The target is a MarR family EPS-associated transcriptional regulator from Pseudomonadota.

Target sequence: MTSRQAKIQEDTNYRVMRMLEENPDLTQRELAEKLGVSVGGLNYCLKALTEKGLVKMQNFANSKNKFGYVYVLTPRGIAEKAQLTGNFLKRKMEEYEALKAEIEALKKEVTKKPQQQESR

Starting nanobody, numbered sequentially along the chain: QVQLVESGGGLVQAGGSLRLSCGASGTDIDFYNMGWYRQASGKQRELVASILGIGFTNYADSVKGRFTISRDNAKNTVYLQMNSLKPEDTAVYYCKALEYSRDDVVDYWGQGTQVTVSS

This is the structural model for those sequences.
Amino acid sequence: MTSRQAKIQEDTNYRVMRMLEENPDLTQRELAEKLGVSVGGLNYCLKALTEKGLVKMQNFANSKNKFGYVYVLTPRGIAEKAQLTGNFLKRKMEEYEALKAEIEALKKEVTKKPQQQESR
Amino acid sequence: QVQLVESGGGLVQAGGSLRLSCGASGTDIDFYNMGWYRQASGKQRELVASILGIGFTNYADSVKGRFTISRDNAKNTVYLQMNSLKPEDTAVYYCKALEYSRDDVVDYWGQGTQVTVSS
Repeated sequence: MTSRQAKIQEDTNYRVMRMLEENPDLTQRELAEKLGVSVGGLNYCLKALTEKGLVKMQNFANSKNKFGYVYVLTPRGIAEKAQLTGNFLKRKMEEYEALKAEIEALKKEVTKKPQQQESR
Repeated sequence: QVQLVESGGGLVQAGGSLRLSCGASGTDIDFYNMGWYRQASGKQRELVASILGIGFTNYADSVKGRFTISRDNAKNTVYLQMNSLKPEDTAVYYCKALEYSRDDVVDYWGQGTQVTVSS
């Protein structure tokens, strides 16, 4: 896994943990929709987080539906999410600076391009 | 809208093997926790095996080590590999898909496939 892919995966995992913390009752469909990711990508993250003990499955179903689960953060997951907040913010600030630079370049292009003589 | 169709049932000698398939249409099985149930004549329907959207599996004690549930998301299909079959495994096998929403539980059932294990 490249360094860039590892950072993207870390950010995705962070977004999943944050959404679970804010919305503890969501289904996998609802999580995927709110995060704007494929269900396959979400399931990969949930599996990894569950295997690491950062997320646990909580049975939501009555006895009739023995394999109905929602996903919740563990205390370790809350702590890990808190530790990742700084990294996530740093990467978002980098994205902001890159976007800011692009916008500044576009602004120069607009003011630099030849324009019709002001006339009439 | 969602439809589940089981196949692969039949008559088999004790000690033999069968693979059941549950093909889904109208949805992507990735959204669902999937399960296989069975119902022997005169008995209540019982959960045999389940596989979650994230891939974790669970089995009834009576089938552990003999049955394996799996999914192929590209084919939108769930399988039940049944090995070392016993006459006690004779039943109609049903596929079930389960999704939780915020305030509701939605489930879907297939029509079932007969498995008969002769001694």

All structures and binding changes described here are computed predictions, not experimental observations.

Q: What happens with aspartate in place of the binder's Leu52 (CDR2) and methionine in place of Leu98 (CDR3)?

A: Predicted binding is greatly reduced. In the parent sequence, Leu52 rests on the target's Met57 and Tyr69, and Leu98 on its Asn65 and Phe67. The mutant cannot be placed reliably. Burying a charge against Met57 is plausibly costly, but either edit could be responsible.

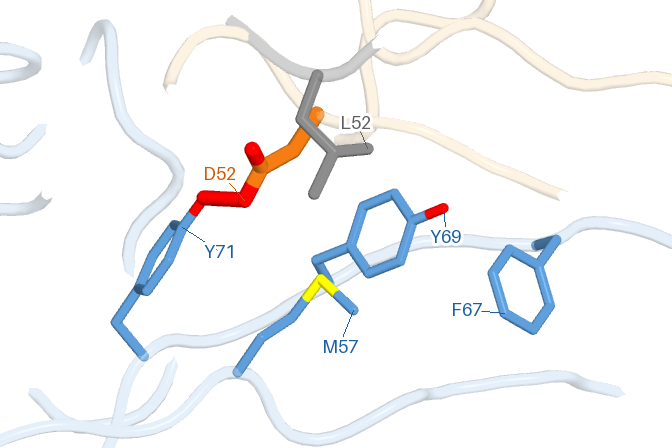
Aspartate in place of Leu52 near the target's Met57 and Tyr69, with the old side chain gray, the new one orange and target residues blue. In every panel, a dashed line is a polar contact in that particular model; the text counts only contacts that most of the models share.

Q: What about tyrosine in place of Phe56, in CDR2?

A: The modelled interaction gets much weaker. Phe56 lies across the target's helical Lys47, Thr50 and Glu51 and reaches Met57 on a strand. Tyrosine adds only a hydroxyl, yet no dependable pose emerges, and the contacts do not explain why.

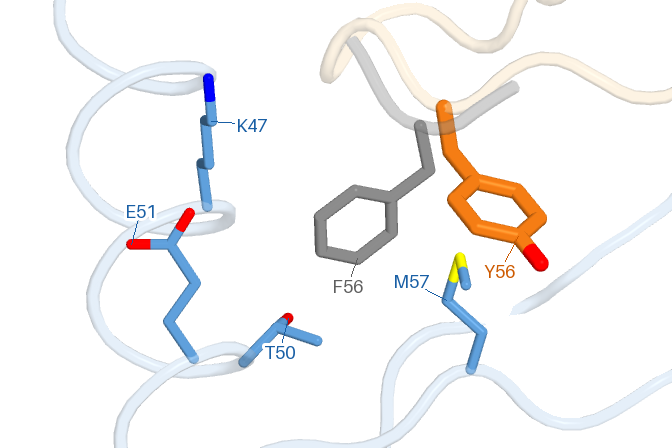
Tyrosine in place of Phe56, with the target's Lys47, Thr50, Glu51 and Met57.

Q: How does CDR3 take isoleucine in place of Leu98 and lysine in place of Arg102?

A: The predicted effect is strongly negative. Arg102 has no consistent partner here, whereas Leu98 sits against the target's Asn65 and Phe67. Isoleucine branches nearer the backbone and may fit that loop poorly, though the mutant's position is too uncertain to tell.

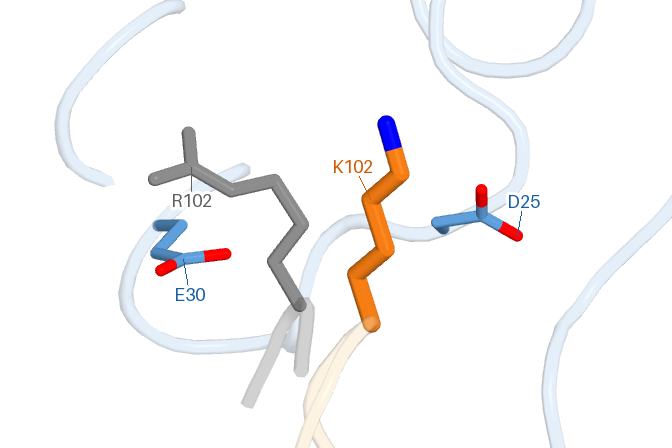
Lysine in place of Arg102, with the target's Asp25 and Glu30.

Q: What follows from leucine in place of Phe56 and asparagine in place of Arg102?

A: The calculation heavily disfavors this mutant. It settles on no clear binding mode. Leucine may cover less of the target's Lys47, Thr50 and Met57 than a ring does, but its effect cannot be separated from that of Asn102.

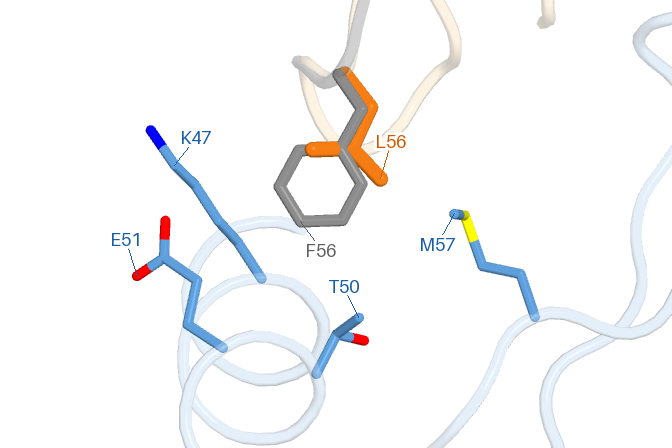
Leucine in place of Phe56, overlaid on the earlier design's pose, with the target's Lys47, Thr50, Glu51 and Met57.

Q: And aspartate in place of Phe56, with glycine in place of Ser101 in CDR3?

A: Predicted binding is far weaker. No trustworthy complex forms. Aspartate gives up the ring and could bring a negative charge near the target's Glu51. Ser101 only grazes the target's Thr27 and Glu30, but glycine might loosen CDR3.

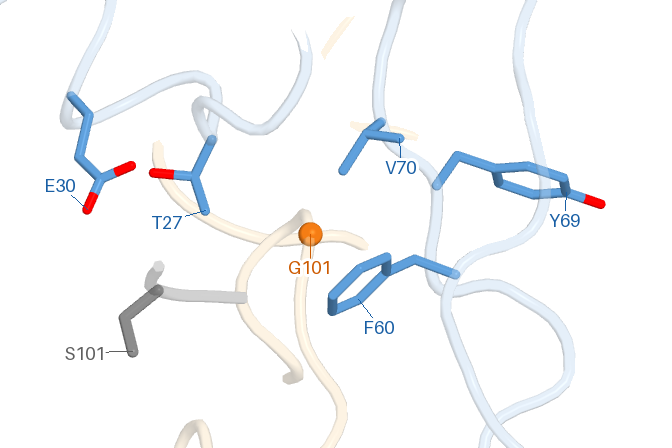
Glycine in place of Ser101, overlaid on the earlier design's pose, with the target's Thr27, Glu30 and Phe60.

Q: What do tyrosine in place of Glu99 and histidine in place of Ser101 do in CDR3?

A: They sharply reduce predicted binding. Glu99 forms a salt bridge with the target's Arg29, which neutral tyrosine cannot reproduce. That loss or the added bulk may matter, but the mutant's pose is unresolved.

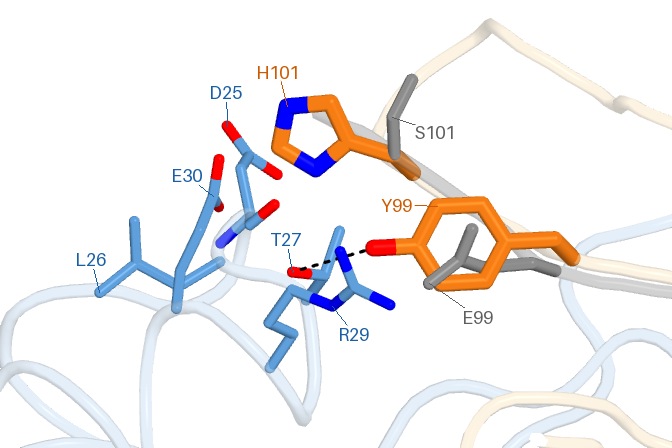
Tyrosine in place of Glu99 and histidine in place of Ser101, with the target's Asp25, Thr27, Arg29 and Glu30.

Q: How about arginine in place of Leu98 and leucine in place of Tyr100, both in CDR3?

A: The modelled interaction weakens greatly. Both original residues lean on one target loop, Leu98 at Asn65 and Phe67, and Tyr100 at Phe60 and Gly68. The mutant has no convincing placement. A charge beside Phe67 is a possible cause, though untested alone.

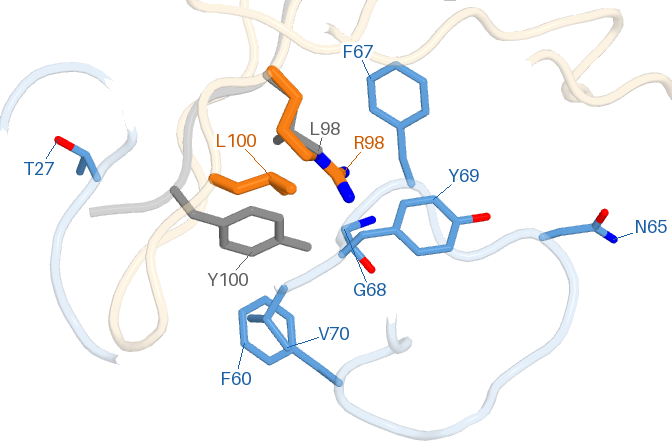
Arginine in place of Leu98 and leucine in place of Tyr100, with the target's Phe60, Asn65, Phe67 and Gly68.

Q: What is the effect of glutamine in place of Ile54, in CDR2?

A: The predicted effect is large and negative. Ile54 nestles among the target's Asn43, Leu46, Lys47 and Tyr71, where a helix meets a strand. With glutamine the pose becomes uncertain, suggesting that this pocket prefers a compact nonpolar group to a flexible amide.

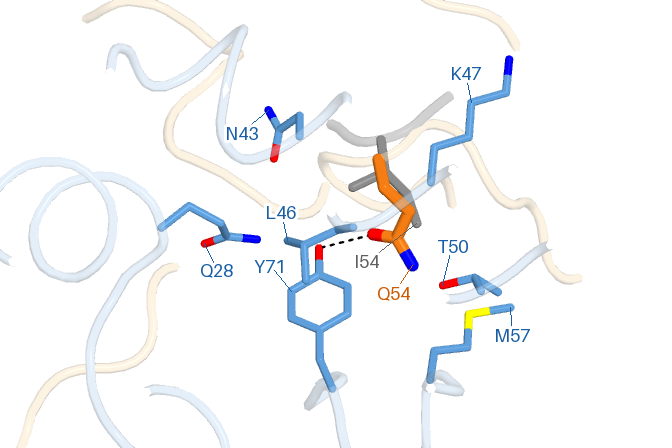
Glutamine in place of Ile54, with the target's Asn43, Leu46, Lys47 and Tyr71.

Q: What comes of serine in place of Phe31 (CDR1) and alanine in place of Gly53 (CDR2)?

A: Predicted binding is improved, and this mutant becomes the parent sequence. Phe31 lay against the target's Arg29 and Val39. Ser31 gives up Val39 but hydrogen bonds to Arg29, which may suit a polar partner. Ala53 keeps the backbone hydrogen bond to the target's Asn43, and the binder's Val105 now meets the target's Phe60. Neither edit can be credited alone.

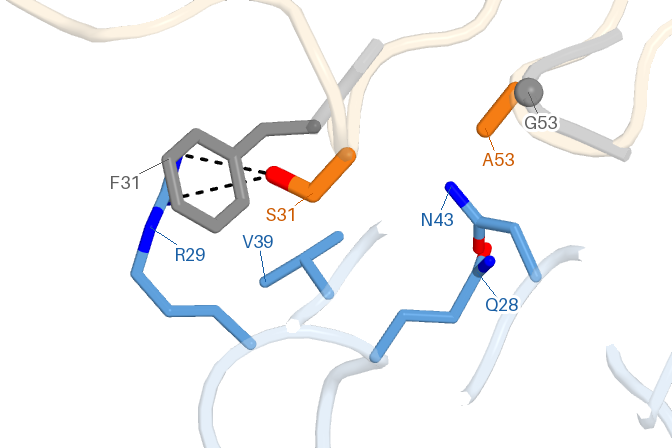
Serine in place of Phe31 and alanine in place of Gly53, with the target's Arg29, Val39 and Asn43.

Q: What if there is lysine in place of both Leu98 and Glu99?

A: Predicted binding is much weaker. The mutant finds no reliable seat. Lys99 would turn a salt bridge with the target's Arg29 into a meeting of like charges, and Lys98 replaces the leucine against the target's Asn65 and Phe67. Either could be costly.

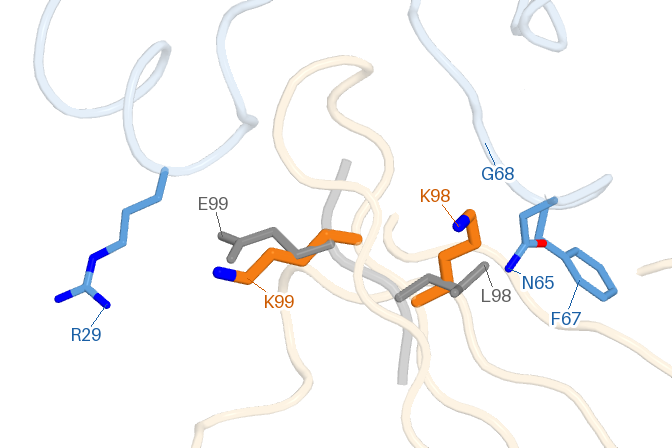
Lysine in place of Leu98 and Glu99, with the target's Arg29, Asn65 and Phe67.

Q: How do lysine in place of Asn33 (CDR1) and leucine in place of Arg102 fare?

A: They are strongly disfavored by the calculation. Asn33 touches the target's Phe67 and hydrogen bonds to its backbone, while Arg102 now lies against the target's Asp25. The mutant's pose is in doubt, but lysine seems too long to reproduce asparagine's close bond.

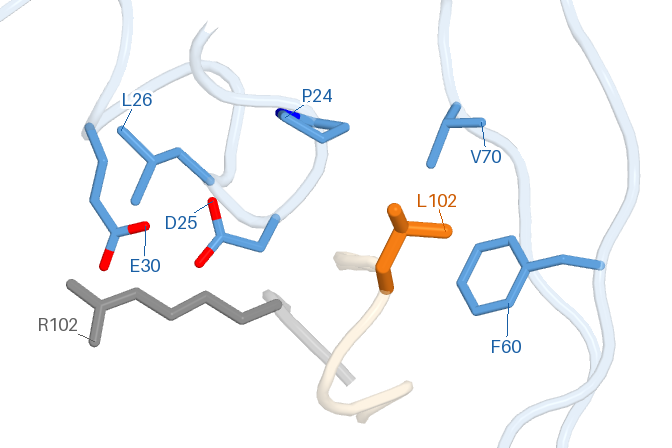
Leucine in place of Arg102, with the target's Pro24, Asp25, Phe60 and Val70.

Q: What does proline in place of Tyr100 do?

A: The modelled interaction gets stronger, and the edit joins the parent sequence. Tyr100 had come to hydrogen bond with the target's Gln28 and rest on its Tyr69 and Val70. Proline sits on Gly68 and Tyr69 instead. The binder's Asp103 replaces Arg102 against the target's Asp25, and Val105 reaches the target's Asn65. Proline restricts the backbone, so it may hold CDR3 in a suitable shape.

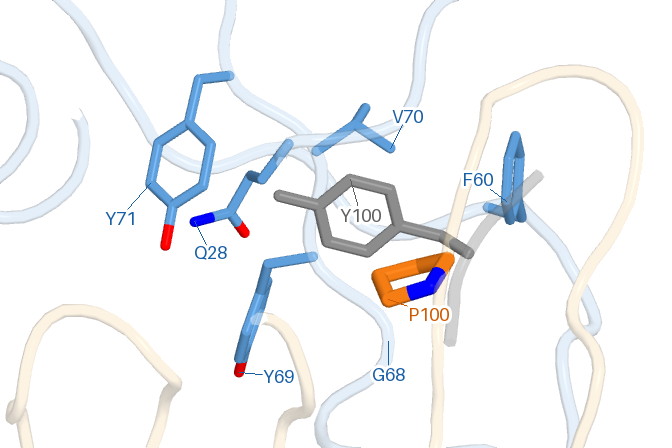
Proline in place of Tyr100, with the target's Gln28, Gly68, Tyr69 and Val70.

Q: What about leucine in place of Gly35 (CDR1) and valine in place of Ala53?

A: Predicted binding is markedly reduced. Leu35 presses on the target's Phe67, which glycine only brushed, and the binder's Asn33 and Tyr37 lose their packing on that ring. Val53 meets the target's Gln28 but lacks the backbone bond to Asn43. New hydrogen bonds to the target's Tyr69 do not compensate, so the extra bulk probably displaces better contacts.

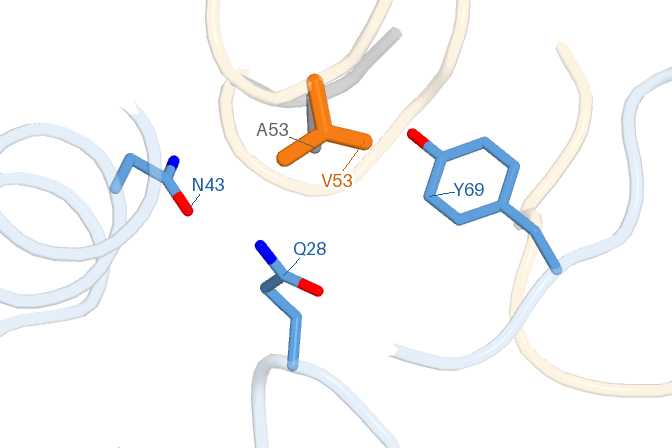
Valine in place of Ala53, with the target's Gln28, Asn43 and Tyr69.

Q: How does CDR3 respond to glutamine in place of Arg102 and glutamate in place of Asp103?

A: Predicted binding is essentially unchanged, so the parent sequence stays. Arg102 lies on the target's Pro24, Phe60 and Val70. Gln102 trades Phe60 for Val72 and hydrogen bonds to the target's backbone at Leu20, Pro24 and Tyr71. Glu103 also bonds to Pro24 through its backbone, but remains an acid beside the target's Asp25. The new bonds may merely replace bonds to water.

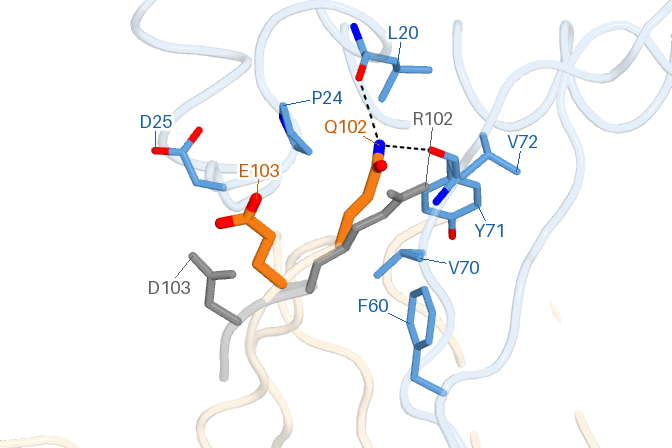
Glutamine in place of Arg102 and glutamate in place of Asp103, with the target's Leu20, Pro24, Asp25 and Tyr71.

Q: What happens with tryptophan in place of Asp30 (CDR1) and tyrosine in place of Arg102?

A: The predicted effect is severely negative. Trp30 keeps the contacts with the target's Val39 and Asn43 but forfeits aspartate's salt bridge to Arg29, a likely cost despite a new hydrogen bond from the binder's Tyr32. Tyr102 adds the target's Asp25 to arginine's contacts, while the binder's Asp103 and Val105 lose their hold on Asp25 and Asn65, respectively.

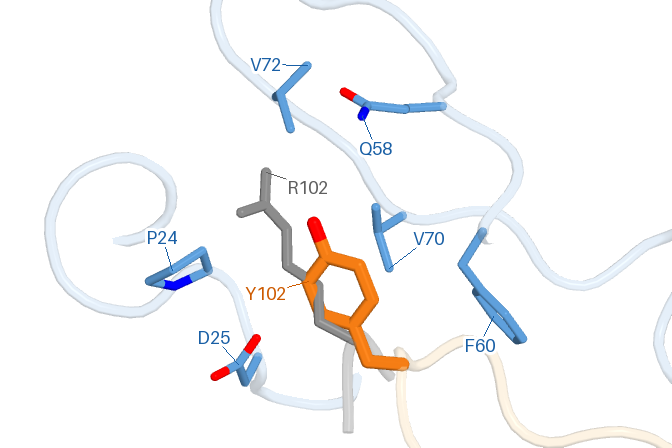
Tyrosine in place of Arg102, with the target's Pro24, Asp25, Phe60 and Val70.

Q: And tyrosine in place of Phe56, together with serine in place of Asp103?

A: Predicted binding is stronger, and both edits enter the parent sequence. Tyr56 keeps the target's Lys47, Thr50 and Met57 but leaves Glu51. Ser103 hardly reaches the target's Asp25, and removing a negative charge there plausibly relieves repulsion. Tyrosine alone was heavily disfavored in the starting design, so its effect may depend on the surrounding sequence, or serine may outweigh it.

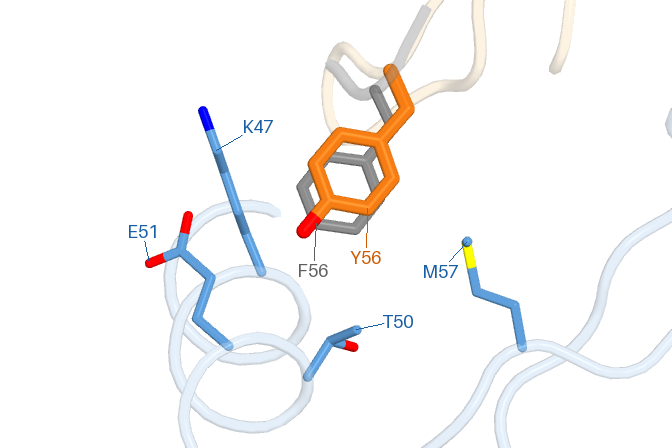
Tyrosine in place of Phe56, with the target's Lys47, Thr50, Glu51 and Met57.

Q: What results from threonine in place of Ile54 and valine in place of Pro100?

A: The modelled interaction gets weaker. Thr54 hydrogen bonds to the target's Tyr71 but no longer reaches Lys47, and the binder's Leu52 slips off the target's Met57. Val100 touches the target's Gly68 and Val70, as proline now does. Poorer filling of the pocket or a looser CDR3 could account for the decline.

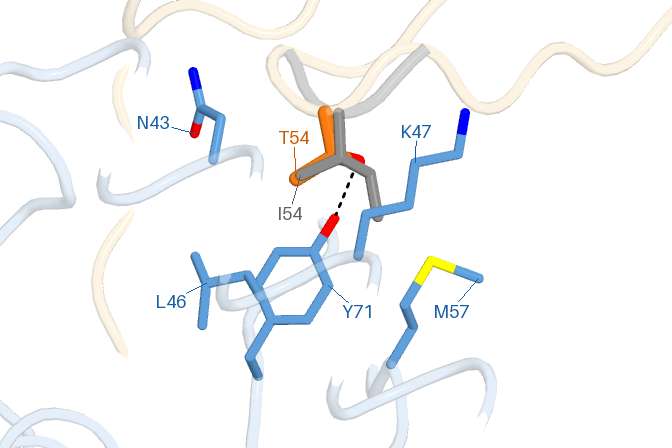
Threonine in place of Ile54, with the target's Asn43, Leu46, Lys47, Met57 and Tyr71.

Q: What about threonine in place of both Asn33 and Ser101?

A: Predicted binding is greatly reduced. Thr33 loses the hydrogen bond to the backbone of the target's Phe67 and scarcely contacts it. Thr101 spreads over the target's Asp25, Leu26 and Thr27 but drops serine's bond to the Asp25 backbone. The binder's Leu47 also leaves the target's Lys66. Both lost bonds may depend on precise side-chain geometry.

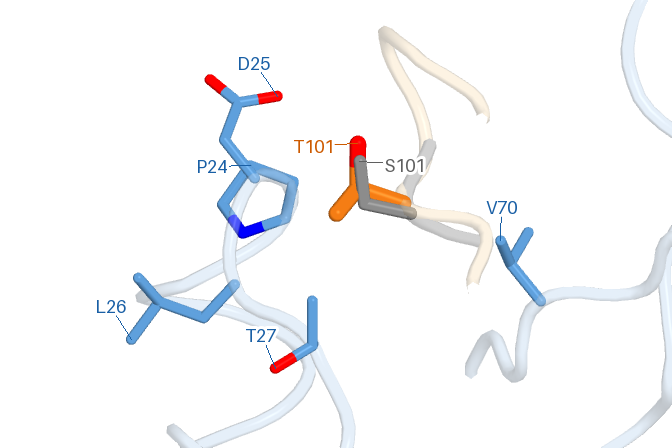
Threonine in place of Ser101, with the target's Asp25, Leu26 and Thr27.

Q: How does tyrosine in place of Arg102 fare on its own?

A: It is disfavored by the calculation, and the parent sequence stays. Both side chains rest on the target's Pro24 and Phe60, so the contacts offer no explanation. The drop is smaller than when Trp30 accompanied it, although the parent sequence differed then.

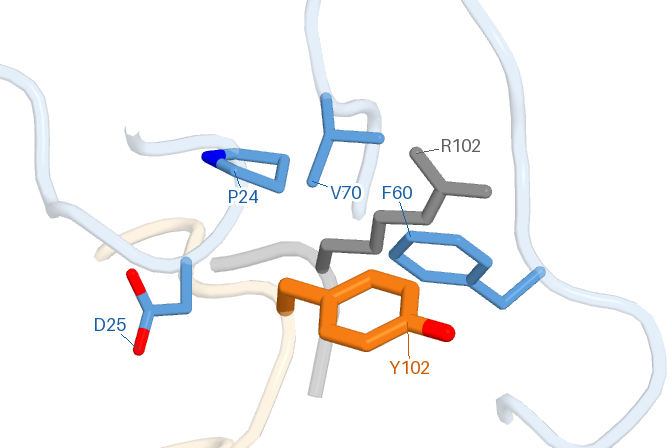
Tyrosine in place of Arg102, with the target's Pro24, Asp25, Phe60 and Val70.

Q: Which design comes out best?

A: The one carrying Ser31, Ala53, Tyr56, Pro100 and Ser103. Its predicted binding is far stronger than the starting design's, and its interface is modelled with confidence.

Final sequence: QVQLVESGGGLVQAGGSLRLSCGASGTDIDSYNMGWYRQASGKQRELVASILAIGYTNYADSVKGRFTISRDNAKNTVYLQMNSLKPEDTAVYYCKALEPSRSDVVDYWGQGTQVTVSS

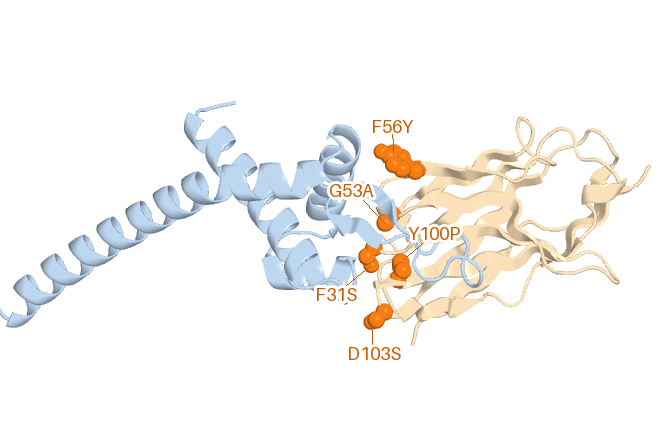
The whole final complex, with the target pale blue, the binder pale orange and side chains that differ from the start as orange spheres.

Q: What does this target want from a binder?

A: The predictions favor a close fit around the target's Phe67, supplied by the binder's Asn33, Tyr37, Leu47, Ser50, Lys96 and Leu98, with room left by Gly35. Asn33 bonds to the target's backbone and Lys96 to its Asn65. Every mutant altering Asn33 or Leu98 is disfavored, though each carries another edit.

In CDR2 they favor nonpolar Leu52 and Ile54 against the target's helix and strands, a small residue at 53, and an aromatic ring at 56. In CDR1, acidic Asp30 and small, polar Ser31 appear to suit the surface around the target's Arg29. In CDR3 they favor keeping Glu99, with proline at 100, serine at 101, arginine rather than tyrosine at 102, and a small neutral residue at 103.

The calculations argue against polar residues at 54. Less directly, they also disfavor bulk at 35 or 53, positive charge facing the target's Arg29, and negative charge beside its Asp25.